The target was a stress-response A/B barrel domain-containing protein: MSANLSASLRHVVLFAFKDAAGADEIDAIASDFATLKNAIPAVAGFEWGTNVSPEGLNQGFTHCFTLSFRSVEDRDAYLVHPEHQRFVSTLGGLLEKSLVIDYWAQEE

The starting binder was a nanobody: QVQLVESGGGLVQPRGSLRLSCAASGFTFSEYVMSWYRQAPGKEREMVSTISTSGKVTNYSDSVKGRFTISRDNAKNTVYLHMNSLKPEDTAVYYCNANSPINSPWGQGTQVTVSS

The site lay along the target's helical stretch from Glu73 to Leu91 and the loop and strand beyond it. The nanobody's CDR2 initially met target Asp76, Ala77, Val80 and Pro82, while CDR3 met Gln85, Val88 and Leu91. Numbering is sequential along each chain, not an antibody scheme. All structures and outcomes here were computed, and none was tested experimentally.

## Design 1

Ser35Glu replaced a CDR1 serine that grazed target Gln85. One would expect this variant to bind more weakly than the parent sequence, here the starting nanobody. It could not be placed reliably, perhaps because a charged group fitted poorly at this spot.

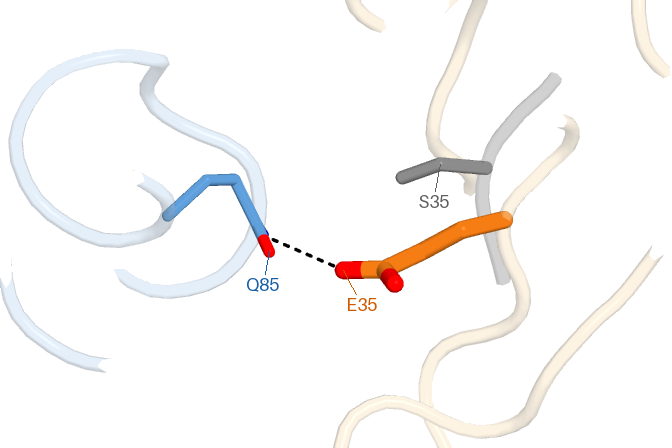
Ser35Glu near target Gln85, with the old side chain gray, the new one orange and target residues blue. Each close-up shows one of several predicted models, with close polar atoms joined by dashes; some don't hold up in repeat predictions, and the text doesn't count them.

## Design 2

Ser100Leu changed a CDR3 serine in slight contact with target Val88. Predicted binding went up sharply, and this became the parent sequence. Leu100 had no consistent partner, but binder Asn99 gained a hydrogen bond to the backbone of target Gln85. The leucine may have helped indirectly, by settling the loop.

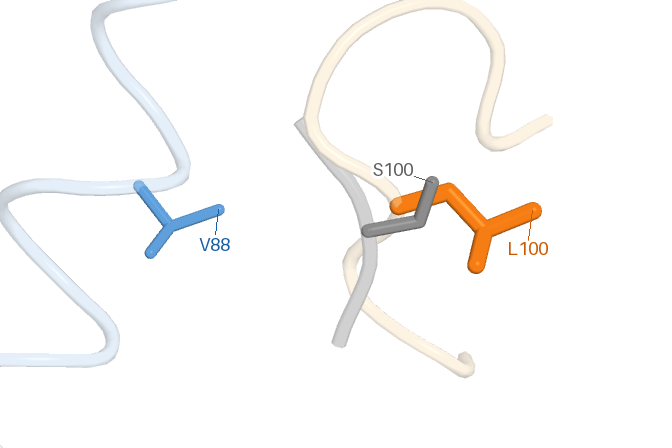
Ser100Leu near target Val88.

## Design 3

Ile51Leu + Ser52Val + Pro101Val altered two CDR2 residues, which brushed target Val80 and rested on Asp76 respectively, and a CDR3 proline whose backbone hydrogen-bonded to that of target Gly92. The computed binding call was a large loss. No dependable pose emerged, and no single edit could be blamed.

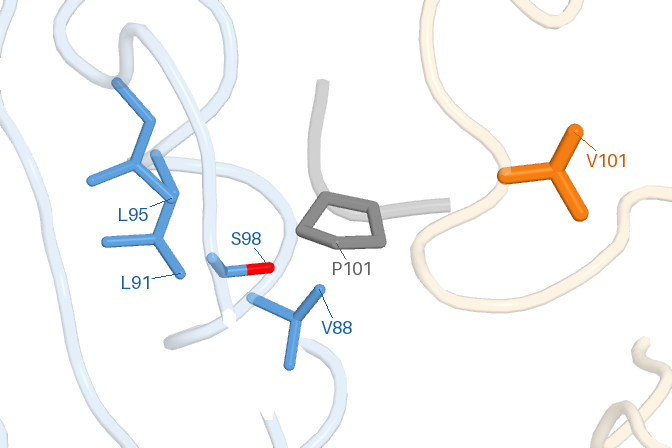
Pro101Val laid onto the earlier pose, with target Val88, Leu91, Leu95 and Ser98.

## Design 4

Ser52Leu enlarged the serine resting on target Asp76. The modelled interaction lost much of its strength. Leucine reached target Asp76, Leu79 and Val80, but the pose shifted. Binder Val57 left target Ala77, and binder Asn99 lost both its Gln85 backbone bond and its Val88 contact. The extra bulk probably displaced the nanobody.

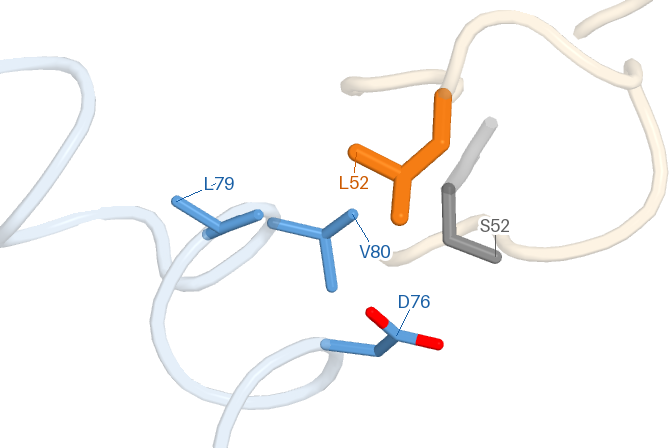
Ser52Leu with target Asp76, Leu79 and Val80.

## Design 5

Ile51Phe + Pro101Tyr + Ile102Thr put aromatic rings near target Val80 and Gly92 and shortened an isoleucine lying against target Leu95 and Lys97. With these edits, the complex was predicted to be far less stable. The pose was too uncertain to show why.

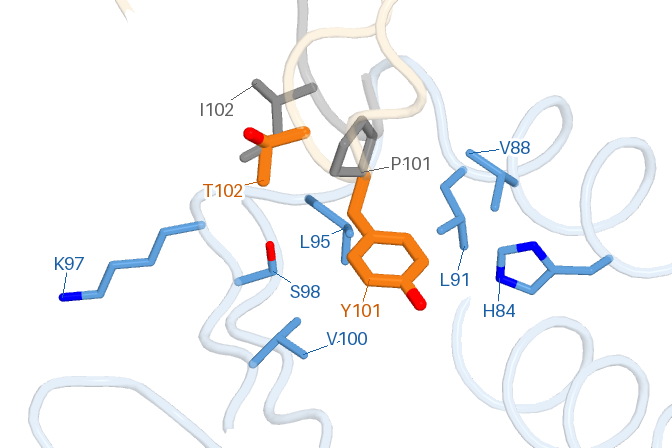
Pro101Tyr + Ile102Thr among target residues including Val88, Leu91, Leu95 and Lys97.

## Design 6

Thr50Val + Pro101Gln + Ile102Ala changed a CDR2 threonine touching target Val80 and Gln85, along with the CDR3 pair facing Gly92, Leu95 and Lys97. One would expect much weaker binding than the parent sequence's. Val50 kept both contacts, but Gln101 only skimmed target Val88, Leu95 and Ser98, and Ala102 only Gly92. Binder Val57 lost target Ala77, and Asn99 lost its backbone bond to target Gln85. A loosened CDR3 plausibly contributed.

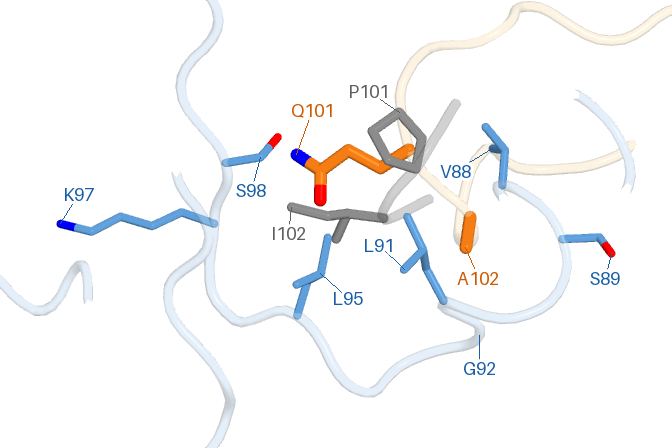
Pro101Gln + Ile102Ala with target residues including Val88, Gly92, Leu95 and Lys97.

## Design 7

Thr50Gln + Val57Ser + Asn59Arg reworked CDR2, where the threonine met target Val80 and Gln85, the valine Asp76 and Ala77, and the asparagine Val80 and Pro82. Predicted binding dropped steeply, leaving no trustworthy pose. Long polar side chains may have suited this largely nonpolar patch poorly, though the edits were not separated.

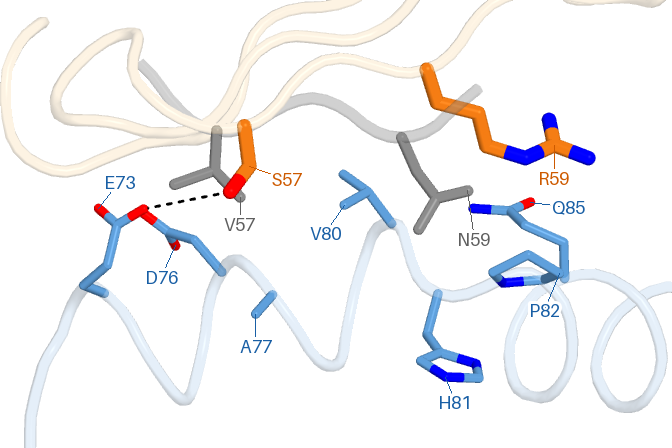
Val57Ser + Asn59Arg with target residues including Asp76, Ala77, Val80 and Pro82.

## Design 8

Thr50Ser + Ser52Trp + Ile102Ala trimmed the residue on target Val80 and Gln85, enlarged the one on Asp76 and cut back the one on Leu95 and Lys97. The predicted result was a heavy loss of binding, without a settled pose. Crowding by tryptophan would fit the Ser52Leu result but remained an inference.

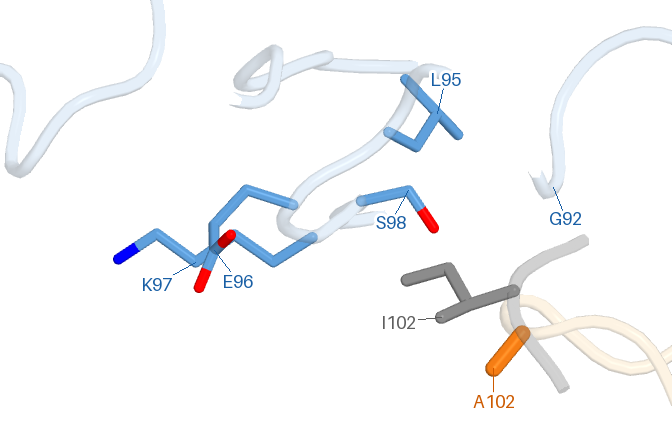
Ile102Ala laid onto the earlier pose, with target Gly92, Leu95, Glu96, Lys97 and Ser98.

## Design 9

Thr50Phe alone put an aromatic ring where threonine had touched target Val80 and Gln85. The computed interaction was far weaker than the parent sequence's. The nanobody found no reliable position, suggesting too little room for a ring against the helix.

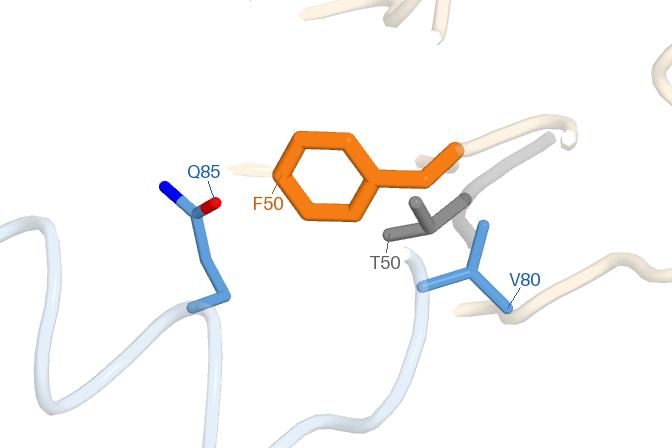
Thr50Phe with target Val80 and Gln85.

## Design 10

Pro101Lys replaced the proline whose backbone bonded to target Gly92. With lysine there, the modelled complex was much less stable. Lys101 held no lasting contact. Binder Leu100 now met target His84 and Val88, but binder Thr50 lost Gln85, and Asn99 lost Val88 and its Gln85 backbone bond. Proline's rigid ring had probably held the loop in shape.

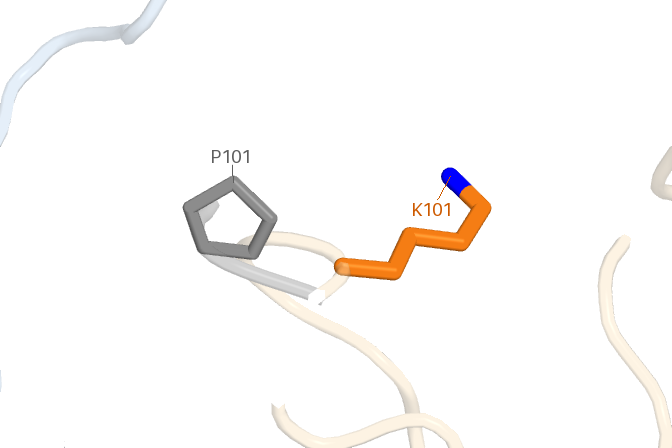
Pro101Lys with the old binder laid onto the new pose and no target residue close enough to draw.

## Design 11

Ser54Arg introduced a positive charge at a CDR2 position that grazed target Asp76. One would expect this variant to bind less tightly than the parent sequence. Arginine formed no salt bridge or other persistent contact, and the contacts did not explain the decline.

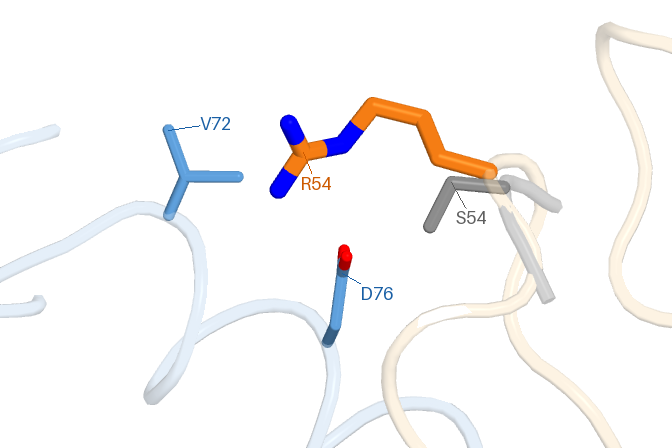
Ser54Arg near target Val72 and Asp76.

## Design 12

Thr50Ser + Val57Leu + Ile102Phe shrank the residue on target Val80 and Gln85 and enlarged those on Asp76 and Ala77 and on Leu95 and Lys97. Computed binding fell a long way, and the pose was unresolved. Either larger side chain could have disturbed the fit.

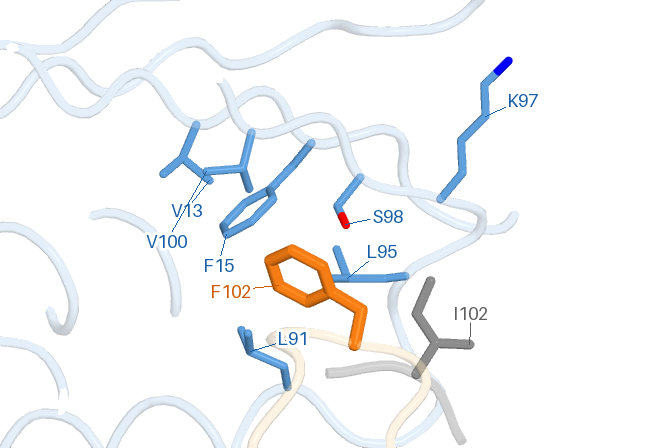
Ile102Phe among target residues including Val13, Phe15, Leu95 and Lys97.

## Design 13

Thr50Ser + Ile51Val + Ser54Asp edited the threonine on target Val80 and Gln85 and two residues lightly touching Val80 and Asp76. The predicted binding call was a gain, and all three edits joined Ser100Leu in the new parent sequence.

Ser50 stayed against target Val80 and hydrogen-bonded to its backbone, Val51 still brushed it, and binder Asn99 gained side contact with target Gln85. Asp54 sat near target Asp76, normally an unfavorable pairing of like charges. The new hydrogen bond may have outweighed that, but no edit was isolated, and Thr50Ser had also appeared in two designs that fared badly.

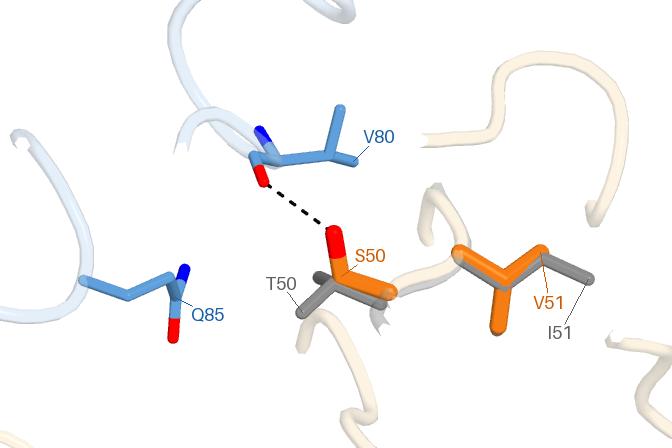
Thr50Ser + Ile51Val with target Val80 and Gln85.

## Design 14

Asp54Ser + Pro101Tyr + Ile102Leu removed the charge near target Asp76 and changed the CDR3 pair at Gly92, Leu95 and Lys97. The modelled interaction lost strength against the new parent sequence. Tyr101 reached target Val13, Phe15, Val88, Leu91, Ser98 and Val100, while Leu102 kept only Leu95 and Ser54 had no regular partner. The backbone bonds to target Gly92 and Gln85 disappeared, and broad hydrophobic contact apparently did not compensate.

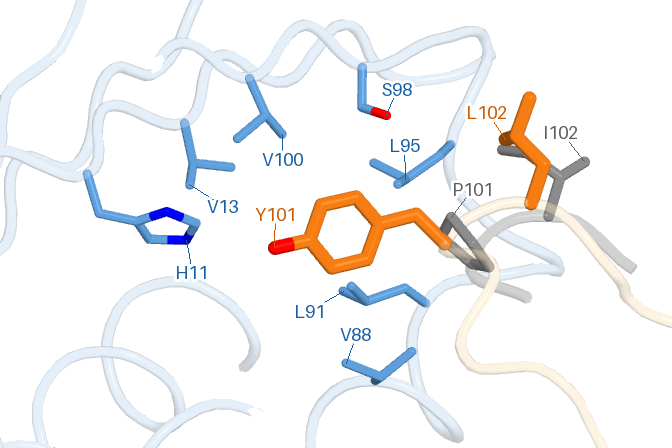
Pro101Tyr + Ile102Leu among target residues including Val13, Val88, Leu91 and Leu95.

## Design 15

Ile102Arg replaced the isoleucine against target Leu95 and Lys97. Given this edit, the complex was expected to be less stable. Arginine hydrogen-bonded to the backbone of target Glu96 but gave up both earlier contacts, and binder Asn99 lost its bond to the target Gln85 backbone. Nonpolar contact here seemed worth more than the new polar one.

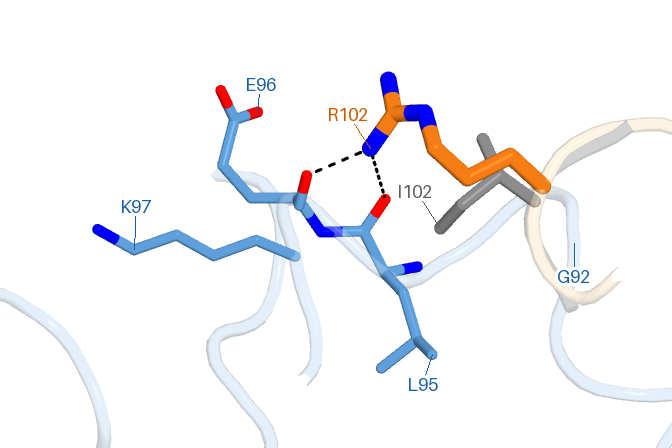
Ile102Arg with target Gly92, Leu95, Glu96 and Lys97.

## Design 16

Ser35Asp put a short acid in place of the serine grazing target Gln85. One would expect it to bind far more weakly than the parent sequence. As with glutamate, no credible pose formed, suggesting that a carboxylate was costly here at either length.

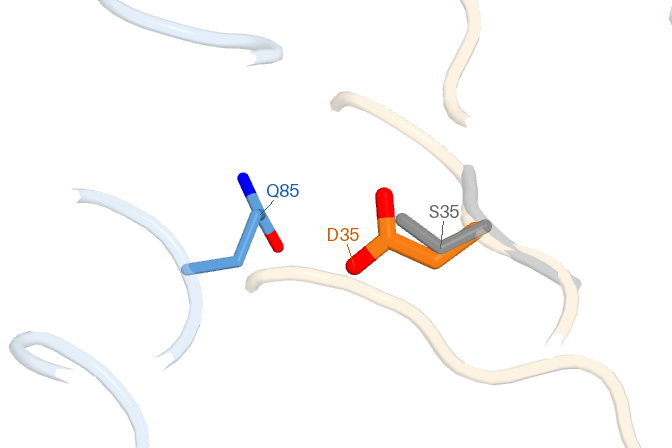
Ser35Asp laid onto the earlier pose, near target Gln85.

## Design 17

Pro101Met swapped the proline bonded to target Gly92 for a flexible, nonpolar residue. Predicted binding went down. Met101 found no stable partner, and binder Asn99 lost target Val88 and its Gln85 backbone bond. The resemblance to lysine's effect pointed to loop shape more than charge.

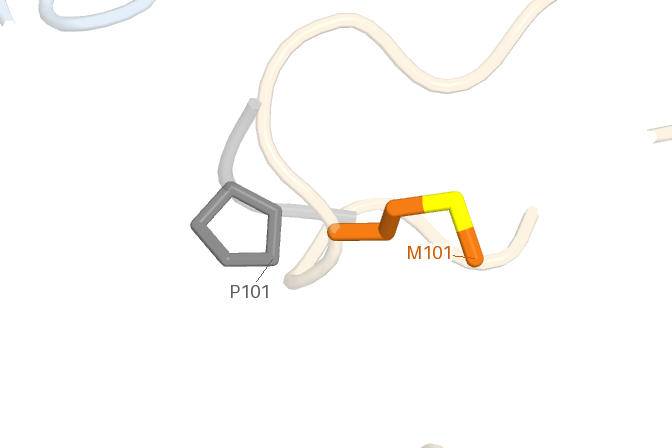
Pro101Met with the old binder laid onto the new pose and no target residue near enough to draw.

## Design 18

Ser52Gly removed the side chain resting on target Asp76. The computed binding call was a large loss. Gly52 only skimmed target Asp76 and Val80. Binder Thr53 gained hydrogen bonds to Asp76, but binder Asp54 approached another target acid, Glu73. Binder Met47 left target Pro82, and the backbone bonds to target Val80 and Gln85 broke. Since leucine also hurt, serine probably provided the right spacing.

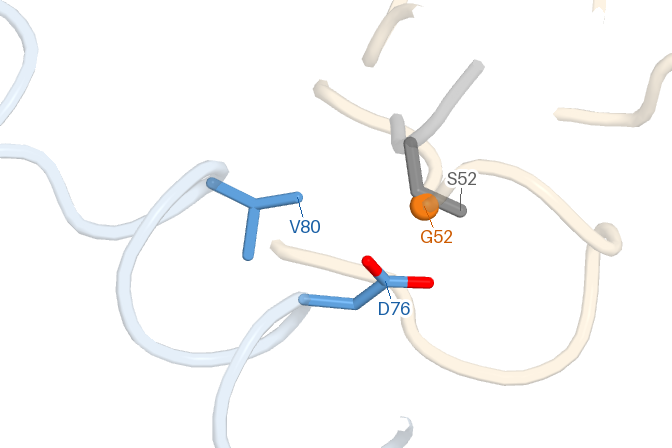
Ser52Gly with target Asp76 and Val80.

## What the predictions favored

The best overall was design 13, carrying Thr50Ser + Ile51Val + Ser54Asp + Ser100Leu: QVQLVESGGGLVQPRGSLRLSCAASGFTFSEYVMSWYRQAPGKEREMVSSVSTDGKVTNYSDSVKGRFTISRDNAKNTVYLHMNSLKPEDTAVYYCNANLPINSPWGQGTQVTVSS

Its interface was modelled with confidence, and its predicted binding was far better than the starting nanobody's.

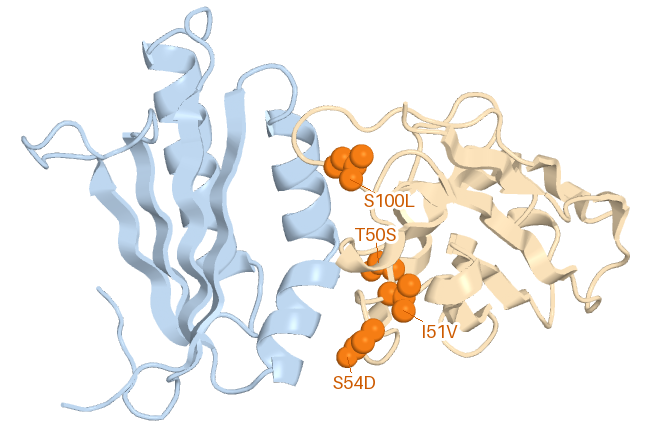
The final complex, with the target pale blue, the binder pale orange and side chains differing from the start as orange spheres.

The predictions favored a binder that hydrogen-bonded to the target backbone at Val80, Gln85 and Gly92, here through Ser50, Asn99 and the backbone of Pro101. The Gln85 bond was lost in most of the weaker designs that still had a pose. Around these bonds, nonpolar binder residues covered the site: Val33 on target Leu79 and Val80, framework Met47 on Pro82 and Gln85, Val57 on Asp76 and Ala77, and Ile102 on Leu95 and Lys97.

On the binder, the models preferred a small hydroxyl side chain at 50, serine at 52, leucine over serine at 100, proline at 101 and isoleucine at 102. Val51 and Asp54 were carried along without evidence of individual benefit. The predictions argued against acids at 35, a ring at 50, bulk or glycine at 52, arginine at 54 or 102, and any new contact that came at the expense of the backbone hydrogen bonds.